Mutating a minibinder against the chaperone Skp

The target is the outer membrane chaperone Skp from a Cytophagales bacterium, possibly just one domain of it. The site lies along its helices, where hydrophobic side chains alternate with glutamines and glutamates. Every structure and binding effect described here is a computational prediction, not a measurement.

Target sequence: MKKISVIALLLGISSLAYGQKFGYTNLDYIVQYLPEYTVAQTEVNEYEQQLGQQLQSKIDTYQRLVAEFNALDDNVIDAVKQDKAQEIGRLEQDIQQFQANAQQLISTKELTVIQPLYGKVMEAINALAAAEGFTYIFDSSTLLFAPEGEEISELVFKQLGIEPPAQPEGGQ

Starting binder, 73 residues: MLDTVLELAKKSGDKELAEEAEKELEEAFERLDEARRRGRGHHGHRGRRHDYLNAWFDVLNIMFAIIRILISR

This is the structural model for those sequences.
Amino acid sequence: MKKISVIALLLGISSLAYGQKFGYTNLDYIVQYLPEYTVAQTEVNEYEQQLGQQLQSKIDTYQRLVAEFNALDDNVIDAVKQDKAQEIGRLEQDIQQFQANAQQLISTKELTVIQPLYGKVMEAINALAAAEGFTYIFDSSTLLFAPEGEEISELVFKQLGIEPPAQPEGGQ
Amino acid sequence: MLDTVLELAKKSGDKELAEEAEKELEEAFERLDEARRRGRGHHGHRGRRHDYLNAWFDVLNIMFAIIRILISR
């Protein structure tokens, strides 16, 4: 009787000892399926269009100044011609500075609107880990190998309240 | 704006400049139109996000070079 109970206890202890529970998912993949991702991309596109409108306004002014220079009478004094040429040169410099800045402005806008979405997914992953007992959840972009059964994108989507896409992200 | 720059180049009497300007500007505008048509629906590809603005700047830099030559004469 007591000998049987000791064996049952040892078997029970062995089954309890263990368990590191691992999962992996692709963070970028999850973010792209958030409903807010479409809104964030729309904001970036609208910002790029606003920069394009500013550029178009500068181009229109440049065209006007060049047309005015071309229309100057040959009898106009050199100081008037030089003043118009200087106006044109200043606008060229303004446009070139705008060009140098435009890529950074768009990149900064993208970071500003996308970064909160990564935060939302990380909160869901943390909640999922607590609820399901994961000890580690890895970003699949950092893994050389993982078993398919440890891919958890469907669970992350469920945690976010999102229908999983028909084409699941592959681990390998 | 293409017409304005090309007319100024033609008025200069520099036939070589006018022909080069027409060729380079037409090629740059074709790249601009192609960049607009490829659209803004795709993301994650290097360089595609900025293709439209870069194509506009190519057009502008060519125009600036032509105008700078013509104004300095």
């Amino acid at each position: 009787m007591k000998k049987i109970s000791v064996i049952a206890l040892l078997l029970g202890i062995s089954s309890l000892a263990y368990g590191q529970k691992f999962g992996y998912t692709n963070l970028d993949y999850i973010v792209q399926y958030l409903p807010e991702y479409t809104v964030a991309q729309t904001e970036v596109n609208e910002y790029e269009q606003q920069l394009g409108q500013q550029l178009q306004s500068k181009i229109d002014t440049y065209q006007r100044l060049v047309a005015e220079f071309n229309a100057l009478d040959d009898n106009v004094i050199d100081a008037v011609k030089q003043d118009k040429a200087q106006e044109i040169g200043r606008l060229e410099q303004d446009i070139q500075q705008f060009q140098a800045n435009a890529q950074q402005l768009i990149s900064t806008k993208e970071l500003t609107v996308i970064q909160p979405l990564y935060g939302k997914v990380m909160e869901a992953i943390n909640a999922l880990a607590a609820a399901e007992g994961f000890t580690y959840i890895f970003d699949s972009s950092t893994l050389l190998f993982a078993p398919e059964g440890e891919e958890i994108s469907e669970l992350v989507f469920k945690q976010l309240g999102i229908e999983p896409p028909a084409q699941p992200e592959g681990g390998q | 704006m293409l017409d304005t720059v090309l007319e100024l180049a033609k008025k200069s009497g520099d036939k070589e400049l006018a022909e080069e300007a027409e060729k380079e500007l037409e090629e740059a505008f074709e790249r601009l139109d192609e960049a607009r048509r490829r659209g803004r629906g795709h993301h994650g590809h290097r360089g595609r996000r900025h293709d439209y603005l870069n194509a506009w700047f190519d057009v502008l830099n060519i125009m600036f070079a032509i105008i700078r030559i013509l104004i300095s004469r």

The binder meets the site mainly through helix 3, with further contacts from its N-terminus and helix 1. Mutations always refer to the binder. Each round is compared with the working design, the best so far, which begins as the starting binder.

Round 1. Together, R49Y, L53M and I71T in helix 3 leave the binder about as sticky in the prediction. Y49 trades arginine's salt bridge with target E110 for packing on target E48, and M53 only grazes target L55. The smaller T71 keeps target F69 and A85 but loses I88. The pose shifts, the individual effects cannot be separated, and none is kept.

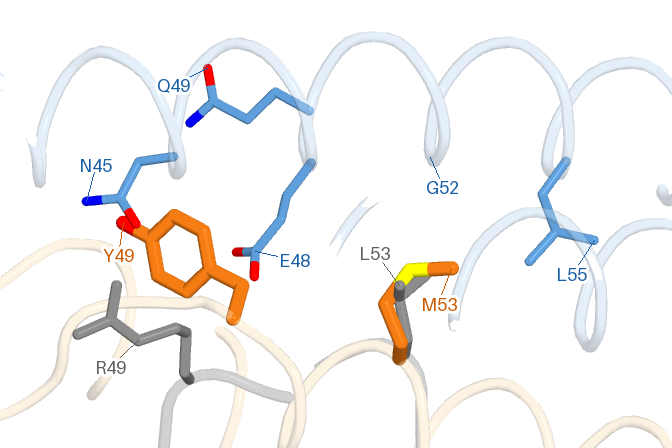
R49Y and L53M near target N45, E48, Q49, G52 and L55, with the old binder laid onto the new pose, old side chains gray, new ones orange and target residues blue. Throughout, dashed lines are the polar contacts of just the one model drawn; the discussion ignores those that don't recur across predictions.

Round 2. If you make L60K in helix 3, predicted binding stays put. Leucine rests on target L55 and I59, whereas lysine lies against I95 and hydrogen-bonds to Q99. Binder Y52 gains contacts while binder R68 and I71 lose some, so the changes may cancel. Leucine stays.

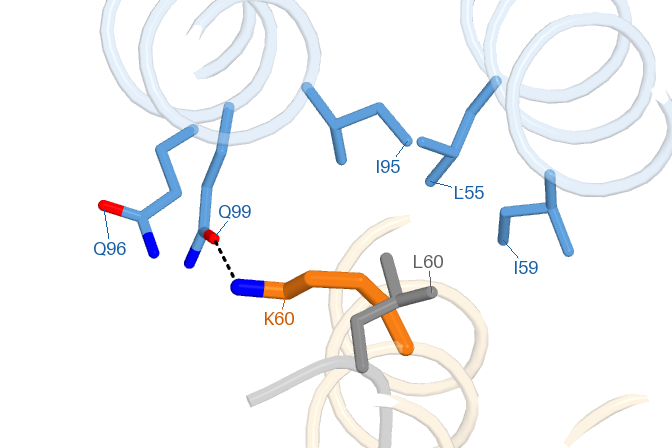
L60K with target L55, I59, I95, Q96 and Q99.

Round 3. With F64Q, predicted affinity falls below that of the working design. The phenylalanine, on helix 3, nestles among target Y62, E92, I95 and Q96. With glutamine, the complex cannot be modelled reliably. A polar amide probably cannot replace the ring's broad nonpolar surface, and the mutation is dropped.

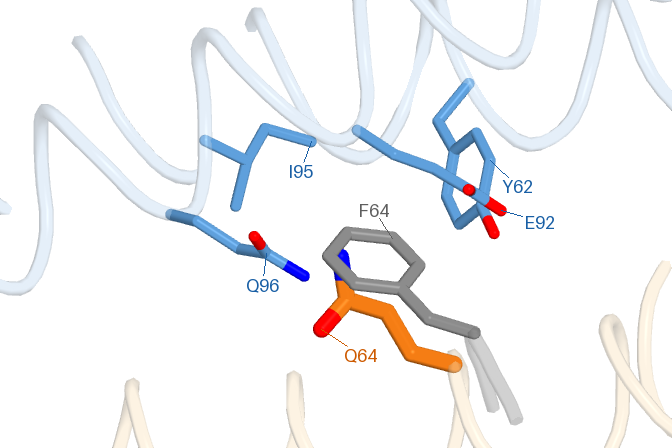
F64Q with target Y62, E92, I95 and Q96.

Round 4. Carrying F57M in helix 3, the binder is expected to attach about as firmly. Methionine keeps phenylalanine's contact with target Q99 but gives up L55, and the pose moves. A flexible hydrophobic chain seems an adequate substitute, but it is not adopted.

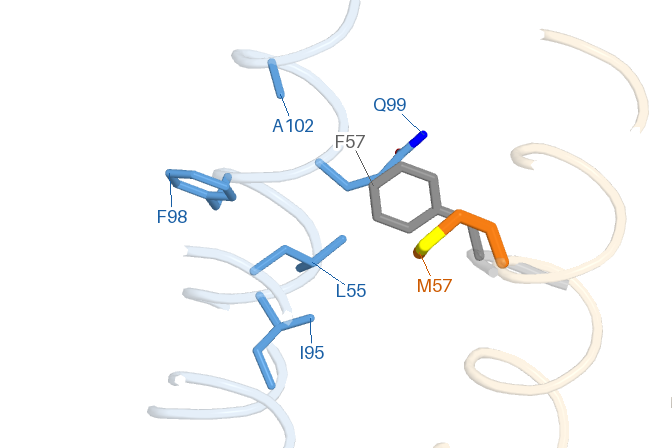
F57M with target L55, I95, F98, Q99 and A102.

Round 5. H43P makes the modelled binder no more or less sticky. In the loop before helix 3, histidine brushes target N45 and proline brushes Q41, so little is likely at stake. The working design is unchanged.

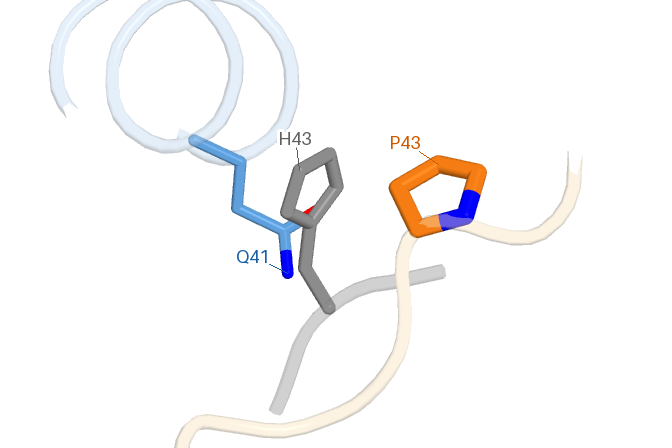
H43P beside target Q41, with the old binder laid onto the new pose.

Round 6. Make L8M in helix 1, and predicted binding goes up sharply. Both side chains lean on target N70, while binder L60 and I67 lose touch with target L55 and Y62, respectively. Unbranched methionine may settle more easily here, but the contacts do not explain the gain. L8M enters the working design.

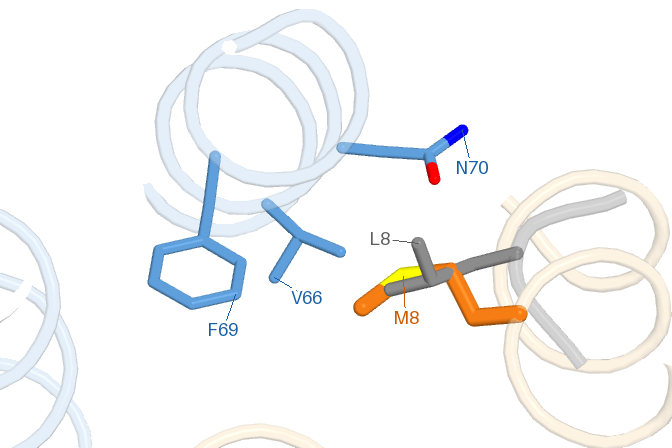
L8M with target V66, F69 and N70.

Round 7. With H50R in helix 3, computed affinity diminishes. Histidine sits against target I106 while its backbone hydrogen-bonds to target E48. Arginine finds no stable partner in this setting, and binder W56 and F57 lose target L55 and F98, respectively, which may add to the cost. Histidine stays.

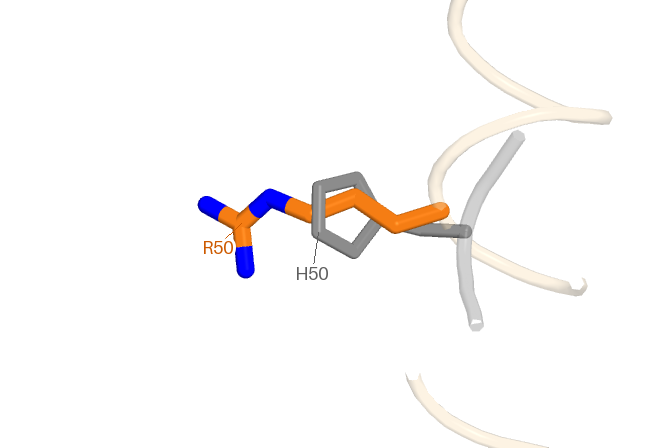
H50R with the old binder laid onto the new pose and no target residue near enough to draw.

Round 8. Carrying D51E in helix 3, the binder is predicted to attach far less firmly. Aspartate only skims target E48, and glutamate makes no lasting contact. Binder N54 gains a hydrogen bond to target Q103, while binder F57 loses target F98. These small changes hardly account for the drop, and D51E is discarded.

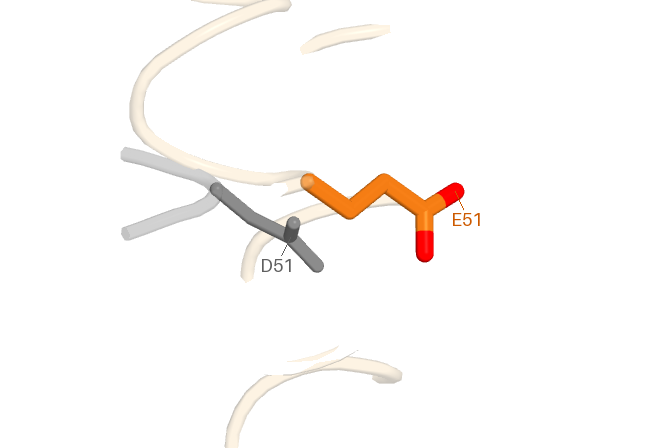
D51E, with no target residue near enough to draw.

Round 9. M63K in helix 3 renders the binder much less sticky in the model. Methionine lightly touches target Y62, and lysine holds no contact. The pose shifts, with binder M1 leaving target Y62 and Q63 and binder F57 leaving F98. A charge here may disturb how the binder seats itself, so methionine remains.

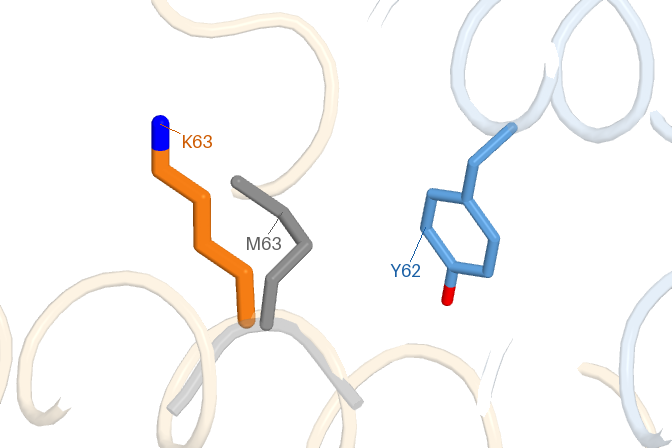
M63K beside target Y62.

Round 10. If you combine H43P, F64I and I71R, predicted binding goes down steeply. Loop residue H43 has no stable contact to lose, but F64 fills its pocket and I71 covers target F69, A85 and I88. No dependable pose emerges. Losing the ring or charging a nonpolar patch could each be responsible, and the set is rejected.

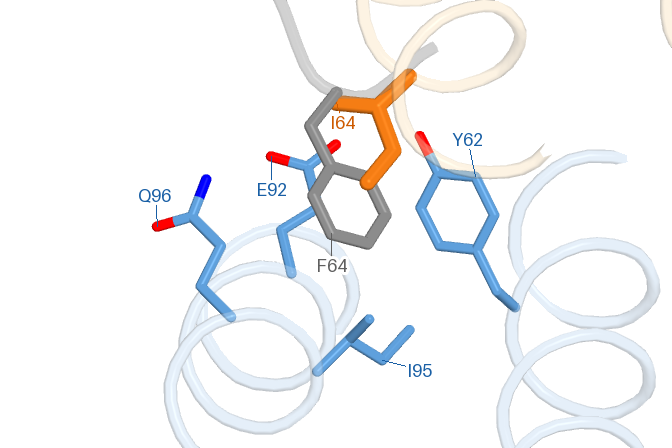
F64I with target Y62, E92, I95 and Q96.

Round 11. With N61D in helix 3, predicted affinity is retained. Asparagine grazes target Q96 and Q99, and aspartate only Q99. This marginal position appears to tolerate a negative charge, but the mutation is not carried forward.

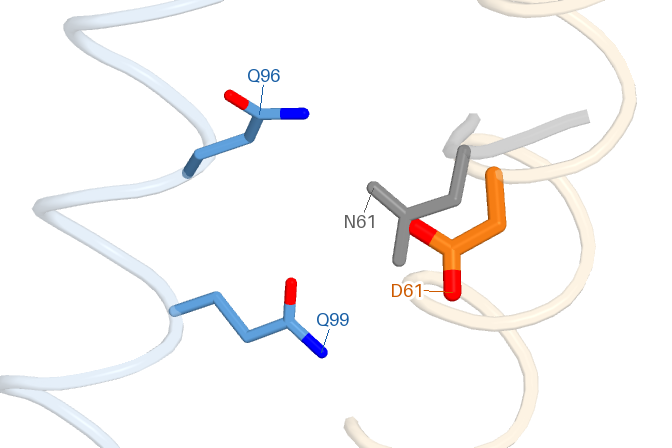
N61D with target Q96 and Q99.

Round 12. Carrying F57H, the binder is expected to hold on far less firmly. Phenylalanine now contacts target L55, F98 and Q99, whereas histidine only hydrogen-bonds to Q99. Binder W56 also loses target L55 and I59. New salt bridges from binder R46 and R49 to target E110 and E48 do not compensate. Since methionine was tolerated, hydrophobicity seems to matter more than having a ring. F57 stays.

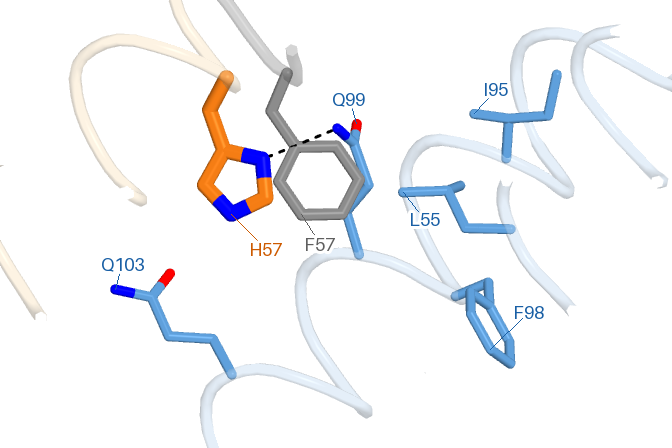
F57H with target L55, I95, F98, Q99 and Q103.

Round 13. T4F, M8S and M63F together make the modelled binder much less sticky. In helix 1, F4 presses on target V66 and A67, which threonine only brushes, and S8 replaces packing on target N70 with a hydrogen bond. F63, like methionine, just reaches target Y62. Losing M8 is a plausible cause, though not an isolated one. None is kept.

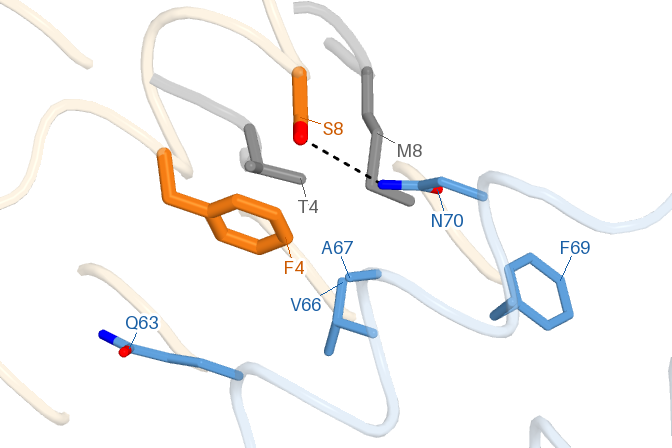
T4F and M8S with target Q63, V66, A67, F69 and N70.

Round 14. Make F64V, and computed binding drops sharply. The ring's fit among target Y62, E92, I95 and Q96 gives way to an uncertain pose. Valine is hydrophobic but small, suggesting that this pocket needs bulk as well. Phenylalanine remains.

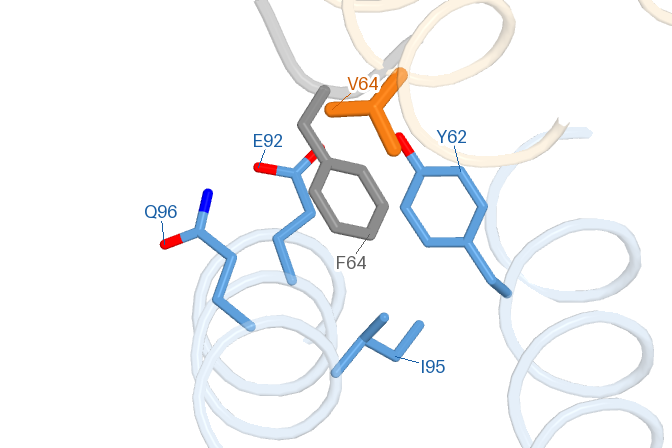
F64V with target Y62, E92, I95 and Q96.

Round 15. With H45D, R49Q and R68M, predicted affinity is greatly diminished. Loop position 45 has no steady partner either way. Binder Q49 only skims target Q41, which arginine rests against, along with V44 and E48. In helix 3, M68 contacts target E92 without arginine's salt bridge. Lost positive charge near target glutamates may contribute, but no single mutation can be blamed. The set is dropped.

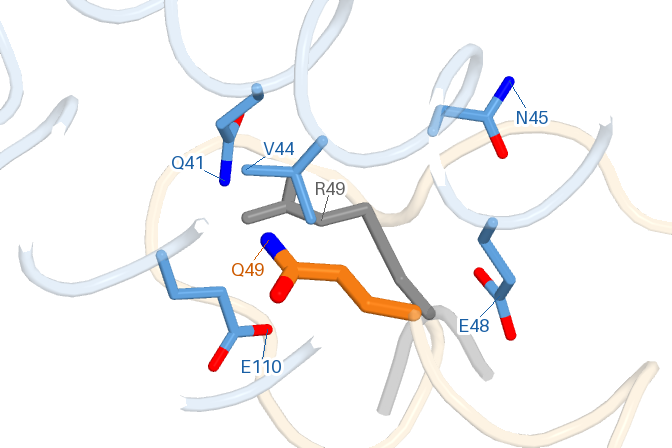
R49Q with target Q41, V44, N45, E48 and E110.

Round 16. Carrying I71Y, the binder is predicted to attach much less firmly. Isoleucine fits against target F69, A85 and I88, while tyrosine yields no trustworthy pose. Threonine was tolerated in one combination and arginine was not in another, so the space may admit only compact side chains. I71 stays.

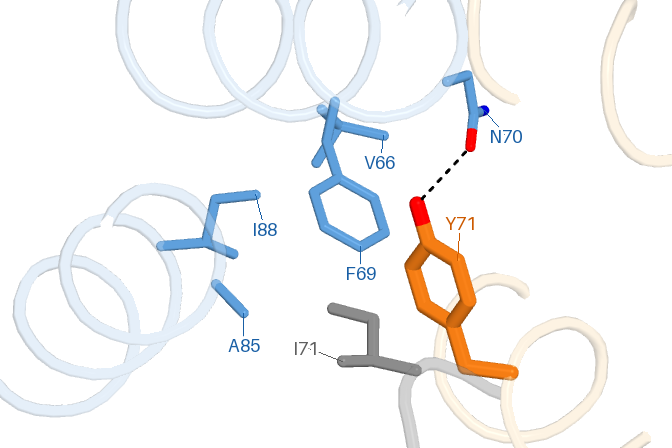
I71Y with target V66, F69, N70, A85 and I88.

Round 17. T4L, R49P and H50R together render the binder stickier in the prediction. L4 turns threonine's light touch into packing on target V66, A67 and N70. P49 leaves target Q41 for N45, E48 and Q49. R50 keeps histidine's backbone hydrogen bond and contact with target I106, adding salt bridges to E48 and E110. H50R alone lowered predicted binding, so the rigid proline may help position the arginine, though L4 could also supply the gain. All three join the working design.

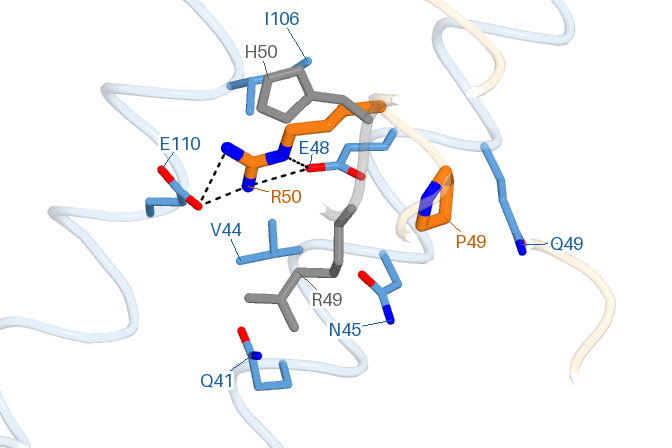
H50R and R49P with target Q41, V44, N45, E48, Q49, I106 and E110.

Round 18. If you make G39Y in helix 2, predicted binding holds steady. Glycine has no stable contact, while tyrosine reaches target Q49. The added contact seems too peripheral to matter, and it is not kept.

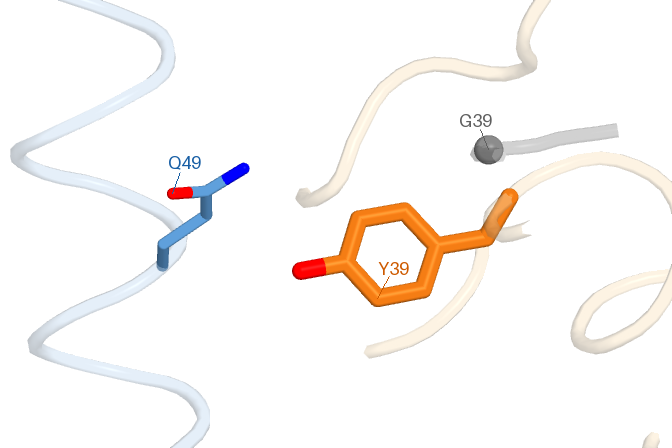
G39Y beside target Q49.

The best design overall carries T4L, L8M, R49P and H50R. It is predicted to bind far better than the starting binder, and its interface is modelled with confidence.

Final binder: MLDLVLEMAKKSGDKELAEEAEKELEEAFERLDEARRRGRGHHGHRGRPRDYLNAWFDVLNIMFAIIRILISR

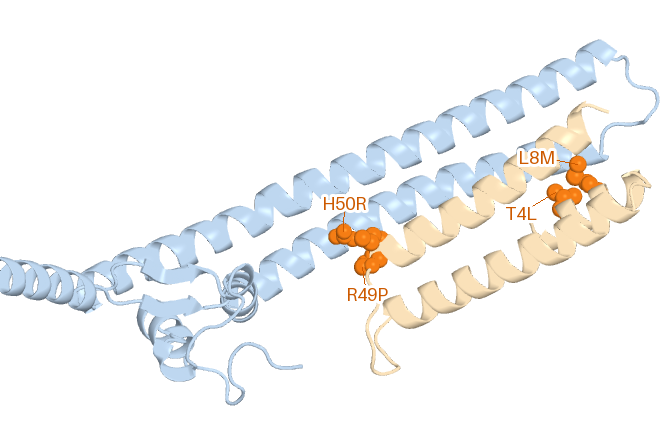
The final complex, with the target pale blue, the binder pale orange and side chains that differ from the start as orange spheres.

For this target, the predictions favor a hydrophobic face on binder helix 3. They call for a large ring at 64 against target Y62 and I95, a nonpolar side chain at 57 near target L55 and F98, and a compact one at 71 against target F69, A85 and I88. Binder L53, W56, L60 and I67 complete that face, although 60 tolerates lysine. On helix 1, they favor methionine at 8 near target V66 and N70, with leucine at 4 as part of a combination.

Charge fits best at the ends of this face, where binder R68 meets target E92 and binder R50, in the company of P49 and L4, meets target E48 and E110. The predictions argue against shrinking F64 or making it polar, and against histidine at 57, tyrosine at 71, lysine at 63, glutamate at 51 and H50R alone.